# Mutating a nanobody against an Asgard ArnR1-like domain

The target is an ArnR1-like winged helix-turn-helix domain-containing protein from the Asgard group.

Target sequence: MIDNGETIESLVDRLGRTKRLILIELTKGEAGYKKLSKKLRIGLDTIRSHIKTGKHSNSLNQLGLIQQEERGWSITESGEKVLEILRKNPEYSSFFFDTTSMEKEN

Starting nanobody, numbered sequentially along the chain: EVQLQESGGGLVQAGGSLRLSCAASGSLSGVYRTGWYRQAPGKQREVVAVISRFGFEEYVDSVKGRFTISRDNAKNTVYLQMNSLKPEDTAVYYCNVLFRGRDGSEEWGKGTLVTVSS

In silico complex, binder last:
Amino acid sequence: MIDNGETIESLVDRLGRTKRLILIELTKGEAGYKKLSKKLRIGLDTIRSHIKTGKHSNSLNQLGLIQQEERGWSITESGEKVLEILRKNPEYSSFFFDTTSMEKEN
Amino acid sequence: EVQLQESGGGLVQAGGSLRLSCAASGSLSGVYRTGWYRQAPGKQREVVAVISRFGFEEYVDSVKGRFTISRDNAKNTVYLQMNSLKPEDTAVYYCNVLFRGRDGSEEWGKGTLVTVSS
Repeated sequence: MIDNGETIESLVDRLGRTKRLILIELTKGEAGYKKLSKKLRIGLDTIRSHIKTGKHSNSLNQLGLIQQEERGWSITESGEKVLEILRKNPEYSSFFFDTTSMEKEN
Repeated sequence: EVQLQESGGGLVQAGGSLRLSCAASGSLSGVYRTGWYRQAPGKQREVVAVISRFGFEEYVDSVKGRFTISRDNAKNTVYLQMNSLKPEDTAVYYCNVLFRGRDGSEEWGKGTLVTVSS
């Protein structure tokens, strides 16, 4: 458990599909807004909101699941714990090792 | 420029075990993740296992419960323990490192052949 008031499972439940897909994409390497926008086919402003600014909900950075690096964003230890749950979720497990990955999609 | 050298491949009977090693020529302290990939004849290279800089492991379904990835920080070496080997595990196995920082670069080893006979 993370603390008395919130478990990792509870934290995952607060993440929508876009945040989950961004987090999964970061398992494949550090990335900035432009790379994430292109890879996920989601607008730059939307990516920035989910990563840093948190317009309508807390961003991944505000939740402590990612941290800013010189040239992009990386997963924190808390982010890895959330990813462990997502790896076991049938709806998301295929996104981790998608064999139709970068080479075929480009 | 870190160079990667795999070792431990060879010929083994089905049901047997092998331990692959990937020795890095420099520090792995700056890595984002390390992993093992494999390529069977006529197939695309596929991920086998990865380990994050925090020690979180991920495996492709076909090897779960049989293979274990690990890291020895003191030796700058990553391992793949392969148990209960099957003929379909026959492939060239490659070590891969994704680096943290400015260029997001990766390095690959030259590969080590694993042949599993029935």

All structures and binding outcomes here are computer predictions, and none has been measured.

## Round 1: F56L

F56L leaves the nanobody a stronger predicted binder than the starting design, our initial reference. In CDR2, F56 lies against the target's E77, E80, K81 and E84. Leucine keeps E80 and E84, gives up the others and reaches L83.

The backbone of binder residues 53, 54 and 56 now hydrogen bonds to target E80, while binder R53 lets go of the target's I75 backbone. My reading is that a smaller side chain lets the loop settle around E80. F56L becomes the reference.

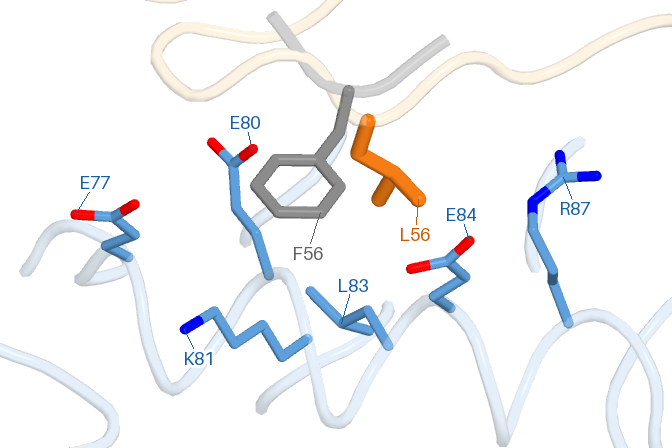
F56L near target E77, E80, K81, L83, E84 and R87, with the old side chain gray, the new one orange and target residues blue. The close-ups each come from a single predicted structure, whose polar contacts are dashed; a bond that most other predictions lack is treated as absent in the text.

## Round 2: E58D

E58D renders the nanobody neither more nor less potent in predicted binding. E58, in CDR2, forms a salt bridge with target R87 and touches F96 and F97. The shorter aspartate keeps the bridge and F97 but misses F96. Binder Y59 gains a backbone hydrogen bond to R87, and binder L56 slips off target L83. These changes seem to cancel, and the reference keeps E58.

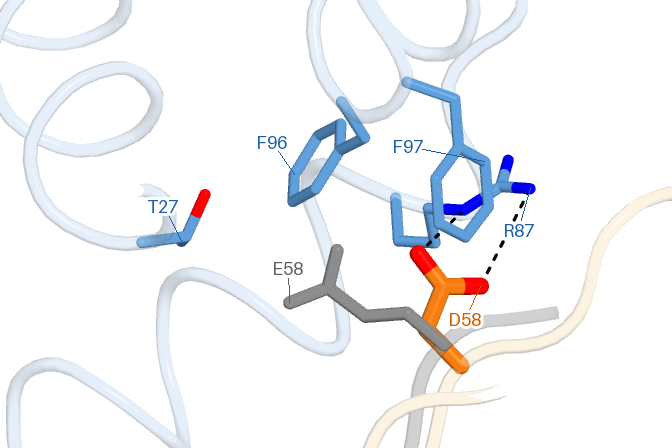
E58D with target T27, R87, F96 and F97.

## Round 3: R100G

The modelled grip of the R100G variant loosens sharply. In CDR3, R100 pairs its positive charge with the target's E30 and E69, whereas glycine only grazes E30. CDR2 shifts too: binder residues 53, 55 and 56 lose their backbone bonds to target E80, and R53 returns to the target's I75 backbone. The arginine probably both complements an acidic patch and steadies the whole pose. R100 stays.

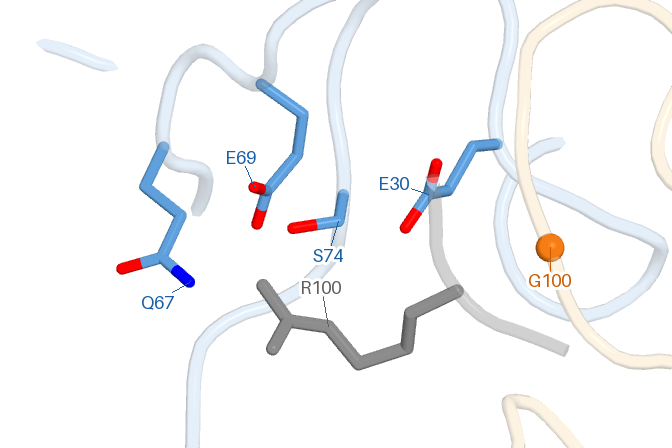
R100G beside target E30, Q67, E69 and S74.

## Round 4: G101D

Predicted binding by the G101D variant trails the reference by a wide margin. G101, also in CDR3, hydrogen bonds through its backbone to target E30. Aspartate makes no lasting contact, and binder R53 loses its backbone bond to target E80. Repulsion from E30 is plausible, but simply adding a side chain could also disturb the loop. The mutation is dropped.

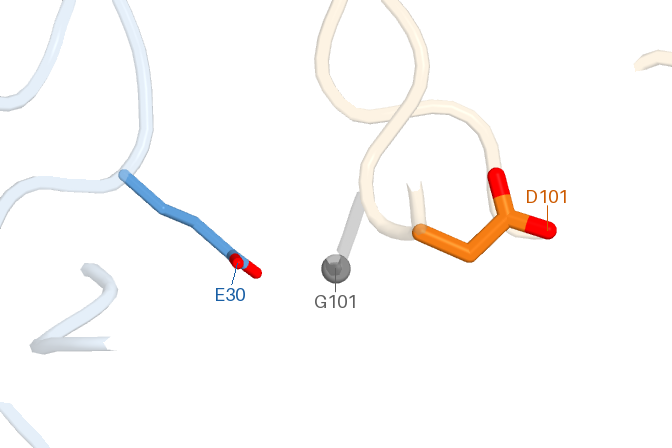
G101D and target E30.

## Round 5: F54N

F54N leaves the nanobody a much weaker binder in the model. The ring of F54, in CDR2, rests on target T76, E77 and E80, and its backbone bonds to E80. The asparagine variant cannot be placed reliably, so its contacts are unknown. Even glutamates have nonpolar stems for a ring to cover, and a small amide probably covers them poorly. The reference keeps F54.

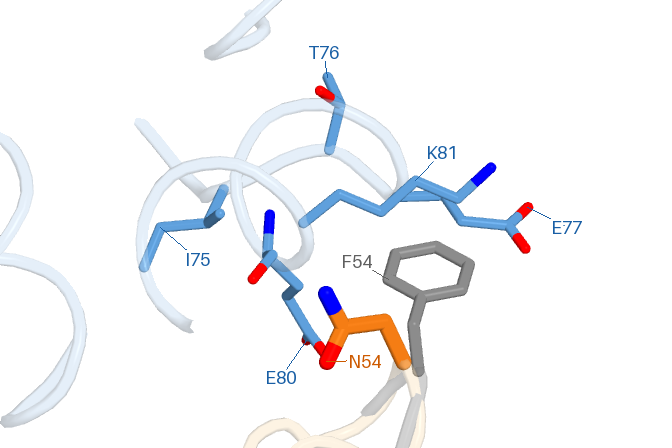
F54N laid onto the earlier design's pose, with target I75, T76, E77, E80 and K81.

## Round 6: G101T

G101T renders the nanobody far less potent in predicted binding. As with aspartate, the glycine's backbone bond to target E30 disappears with nothing steady in its place, and binder R53 loses its bond to target E80. Threonine is neutral, so charge cannot explain both results. More likely, CDR3 needs glycine's small size or backbone freedom here. G101 is retained.

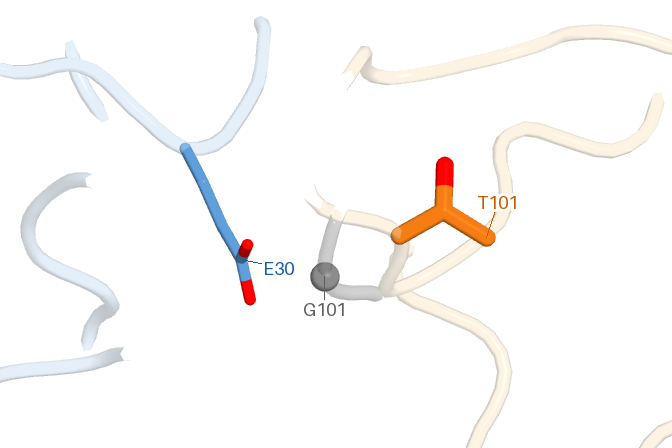
G101T next to target E30.

## Round 7: Y32S

The predicted grip of the Y32S variant loosens greatly. Y32, in CDR1, hydrogen bonds to the target backbone at L26 and I75 while packing against G29, E30 and S74. With serine, the binding geometry becomes uncertain. Serine still has a hydroxyl, but presumably cannot deliver it to the same spot or replace the ring's surface. Y32 stays.

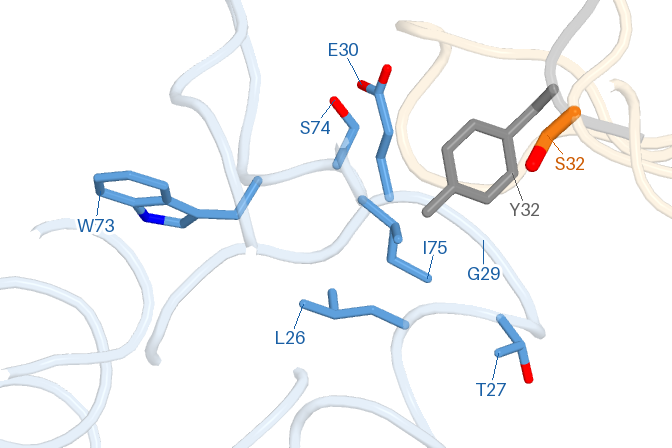
Y32S among target L26, T27, G29, E30, W73, S74 and I75.

## Round 8: F54E

Computed binding by the F54E variant falls far behind the reference. The ring that covers target T76, E77 and E80 is gone, and no dependable pose emerges. An acid beside E77 and E80 could be repelled, but neutral asparagine also fares badly, so lost packing may be explanation enough. The reference is unchanged.

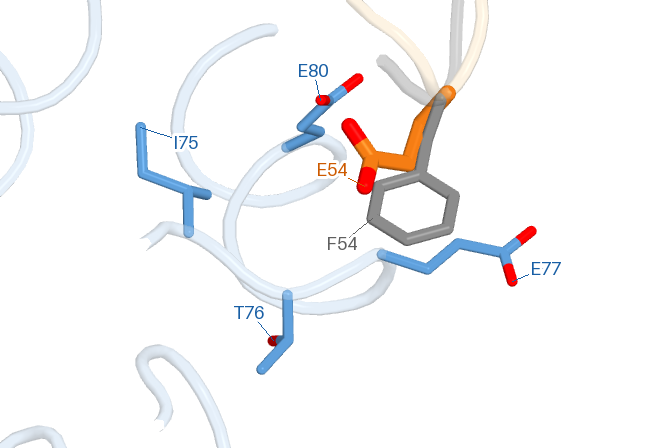
F54E overlaid on the earlier design's pose, beside target I75, T76, E77 and E80.

## Round 9: Y32H

Y32H leaves the nanobody a far weaker predicted binder, again without a trustworthy pose. Histidine is aromatic and can hydrogen bond, but it is shorter and more polar than tyrosine. I suspect it cannot reach the target backbone at L26 and I75 while also lying against G29, E30 and S74. It is not carried forward.

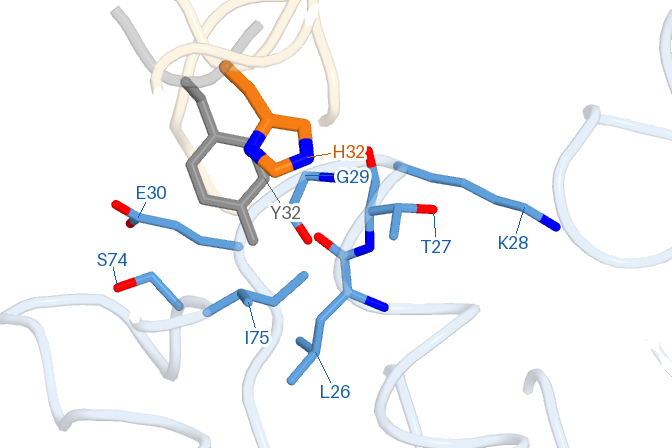
Y32H with target L26, T27, K28, G29, E30, S74 and I75.

## Round 10: Y32R

Y32R renders the nanobody much less potent at binding, according to the model. Arginine has length, hydrogen bond donors and a charge opposite to target E30, yet the complex has no well-defined arrangement. Tyrosine's fit between target L26 and I75 seems to depend on a shape that a flexible, charged chain cannot copy. The reference keeps its tyrosine.

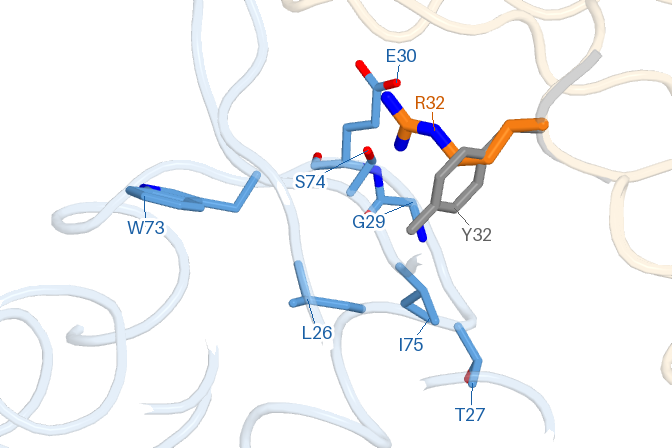
Y32R placed on the earlier design's pose, with target L26, T27, G29, E30, W73, S74 and I75.

## Round 11: S52L

The modelled grip of the S52L variant tightens. S52, in CDR2, hydrogen bonds to target E80. Leucine trades that bond for packing against target T27 and E80, and binder Y32 gains contact with target I75. Filling this space with a nonpolar side chain is apparently worth more than the serine's bond.

Binder R100 also loses its salt bridge to target E30 while keeping E69, so the E30 pairing looks dispensable. S52L joins F56L in the new reference.

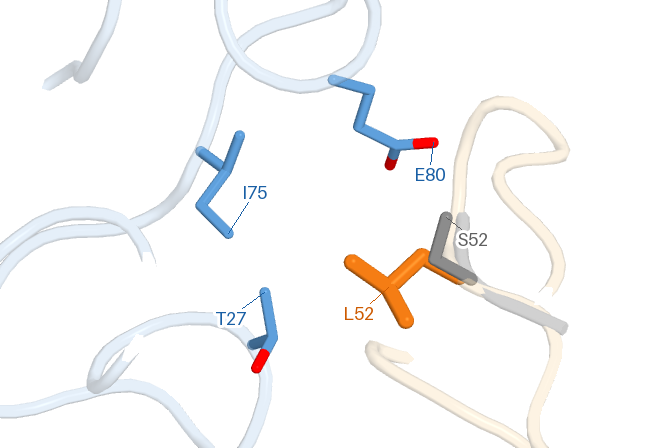
S52L beside target T27, I75 and E80.

## Round 12: E58D with L52 present

Predicted binding by the E58D variant resembles that of the new reference. In this background, binder E58 touches target F96 and F97 but no longer bridges to R87. Aspartate restores the bridge and keeps F97, while losing F96, and binder Y32 comes off target I75. An added salt bridge evidently need not bring a net gain. E58 remains.

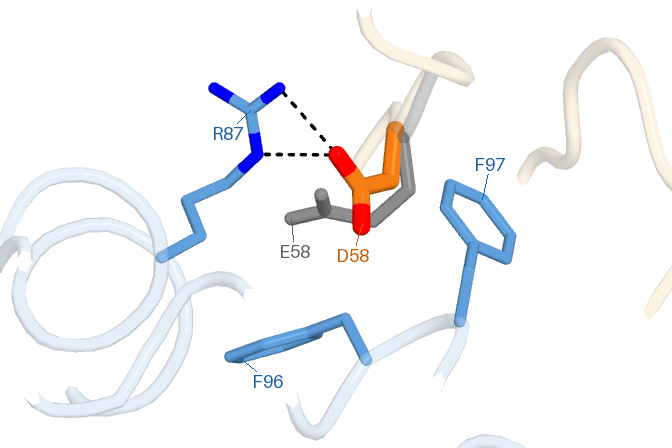
E58D near target R87, F96 and F97.

## Round 13: D103G

D103G leaves the nanobody an equally good binder in the prediction. D103, in CDR3, rests against R71 in a target loop, and glycine hardly reaches it. Despite the opposite charges, the aspartate makes no salt bridge in the model, which may be why removing it costs so little. The reference keeps D103.

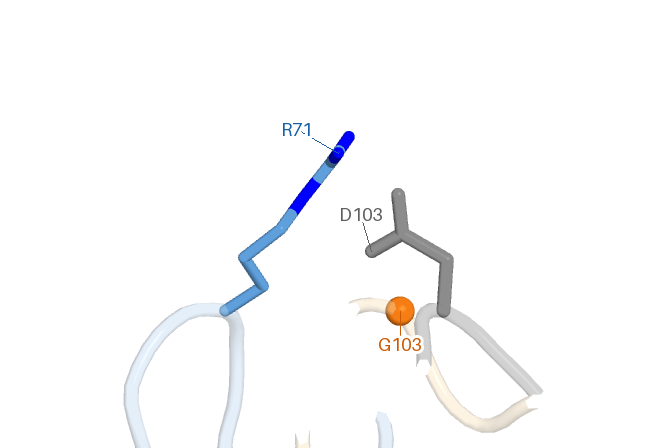
D103G and target R71.

## Round 14: R53L

R53L renders the nanobody far less potent in computed binding. Arginine and leucine alike make this CDR2 position's backbone hydrogen bond to target E80, so the contacts do not explain the drop. Longer-range attraction to the acidic target surface, or support for the loop's shape, might be involved, but those are guesses. R53 stays.

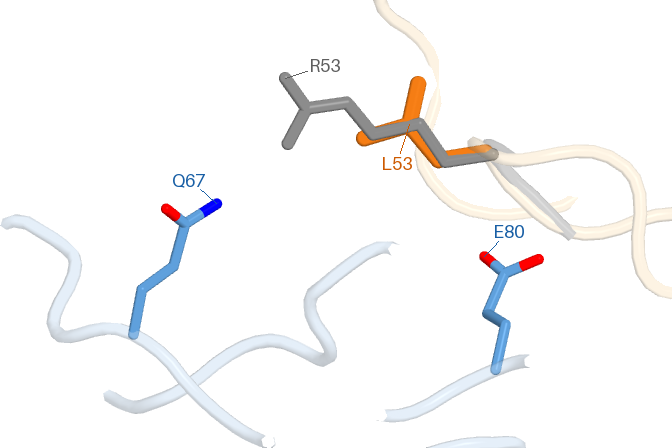
R53L with target Q67 and E80.

## Round 15: L52F

The predicted grip of the L52F variant neither tightens nor loosens. Phenylalanine packs against target T27 and E80, just as leucine does. Elsewhere, binder R45 touches target M102, while the binder's Y59 backbone and D61 side chain engage target R87, all without a net benefit. Position 52 appears to want nonpolar bulk without being fussy about shape. L52 is kept.

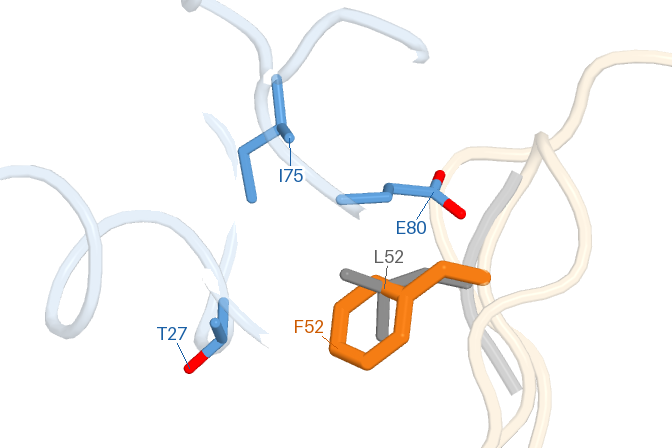
L52F near target T27, I75 and E80.

## Round 16: L56S

Modelled binding by the L56S variant is on a par with the reference. Serine keeps the backbone bond and packing with target E80, gives up L83 and E84, and adds a hydrogen bond to target R87. Binder Y32 loses its packing on target I75.

This suggests that the gain in round 1 owes more to removing the bulky ring than to leucine's own packing, although the new R87 bond may be compensating. The reference keeps L56.

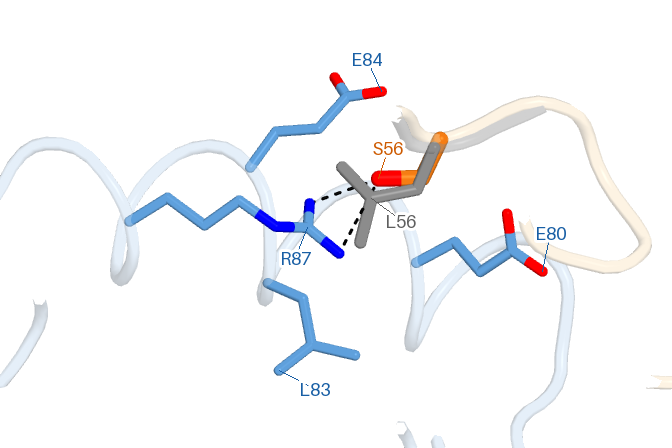
L56S beside target E80, L83, E84 and R87.

## Round 17: F54R

F54R leaves the nanobody a much weaker predicted binder. Replacing the ring on target T76, E77 and E80 with a positive charge looks reasonable on paper, but the model finds no convincing placement. With amide, acid and base all faring badly, nonpolar coverage seems more important here than charge matching. F54 is retained.

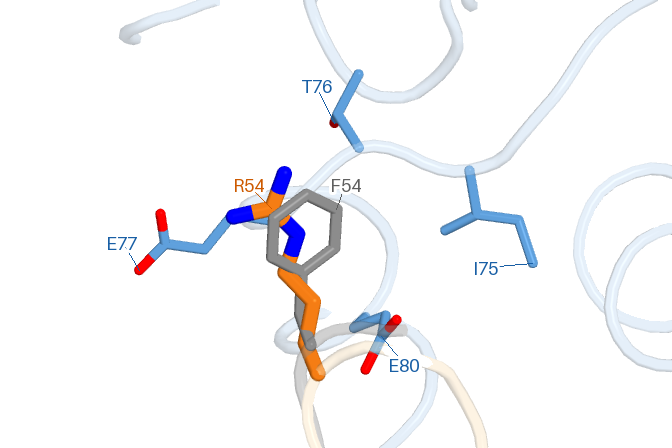
F54R with target I75, T76, E77 and E80.

## Round 18: F54G

F54G renders the nanobody far less potent in predicted binding. This time there is a pose to inspect. Glycine keeps the backbone bond to target E80, but the packing on T76, E77 and E80 vanishes, as does binder R53's bond to E80. That supports the idea that the ring itself matters, perhaps partly by positioning the loop. The mutation is discarded.

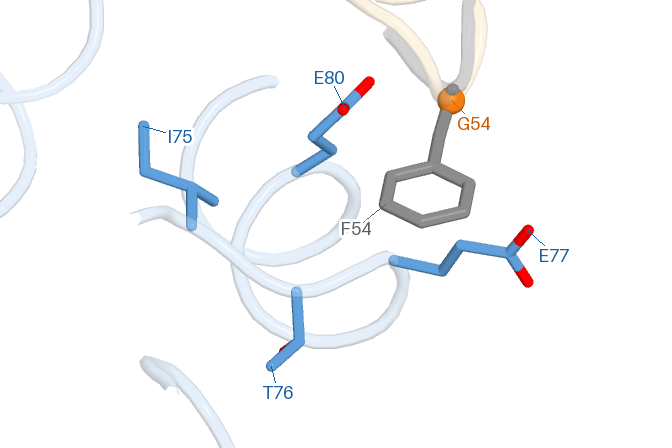
F54G among target I75, T76, E77 and E80.

## Round 19: Y32F

The computed grip of the Y32F variant loosens, though less drastically than with serine, histidine or arginine. Removing the hydroxyl eliminates hydrogen bonding to the target backbone at L26 and I75. The ring still touches target G29 and E30, but shifts from L26, S74 and I75 toward T27 and K28. The ring probably supplies much of the fit, with the hydroxyl fixing its position. Y32 stays.

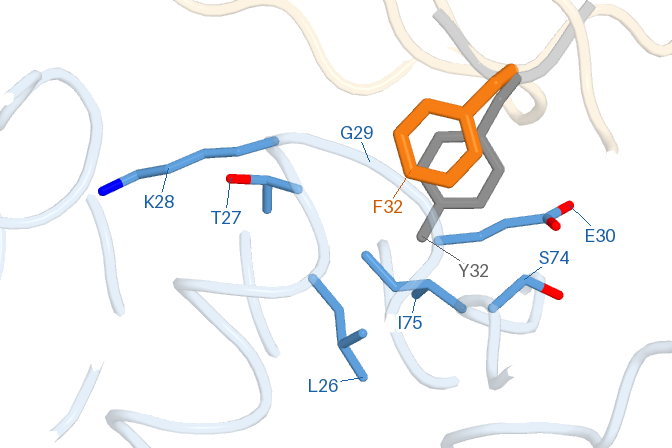
Y32F with target L26, T27, K28, G29, E30, S74 and I75.

## The resulting design

The best design overall carries F56L and S52L, both in CDR2. It is predicted to bind far better than the starting nanobody, with a confidently modelled interface.

Final sequence: EVQLQESGGGLVQAGGSLRLSCAASGSLSGVYRTGWYRQAPGKQREVVAVILRFGLEEYVDSVKGRFTISRDNAKNTVYLQMNSLKPEDTAVYYCNVLFRGRDGSEEWGKGTLVTVSS

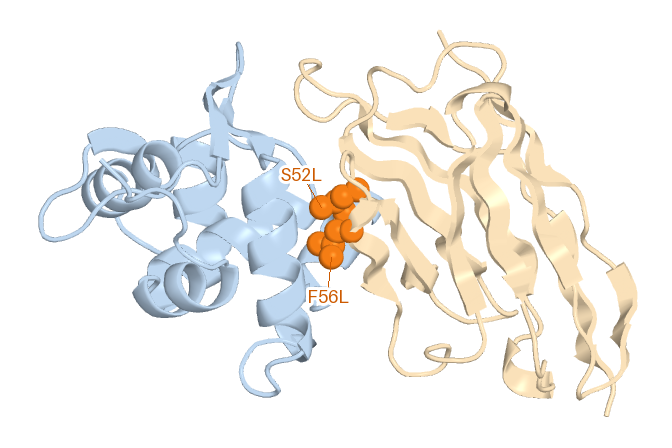
The whole final complex, with the target pale blue, the binder pale orange and the side chains that differ from the start as orange spheres.

## What this target wants from a binder

In CDR1, the predictions favor tyrosine at binder position 32, with its ring against target G29, E30 and S74 and its hydroxyl reaching the backbone at L26 and I75.

In CDR2, they favor a backbone that hydrogen bonds to target E80 through binder residues 53 to 56. Position 54 prefers phenylalanine over target T76, E77 and E80, although other large nonpolar residues are untested. Position 52 suits leucine or phenylalanine, and position 56 suits something smaller than phenylalanine, with leucine and serine comparable. Arginine is favored over leucine at 53, for reasons that remain unclear.

In CDR3, they favor arginine at 100, paired with target E69, and glycine at 101, whose backbone bonds to target E30. There is more freedom at 103, which tolerates glycine, and back in CDR2 at 58, which takes either acid. Binder R33 bonds to the target's T27 backbone, and V47 and V50 touch target F97, but none of these is tested by mutation.

The predictions argue against replacing Y32, making position 54 polar, charged or glycine, stripping the arginine from 53 or 100, or adding a side chain at 101. Extra contacts with target R87 bring no net predicted gain in these variants.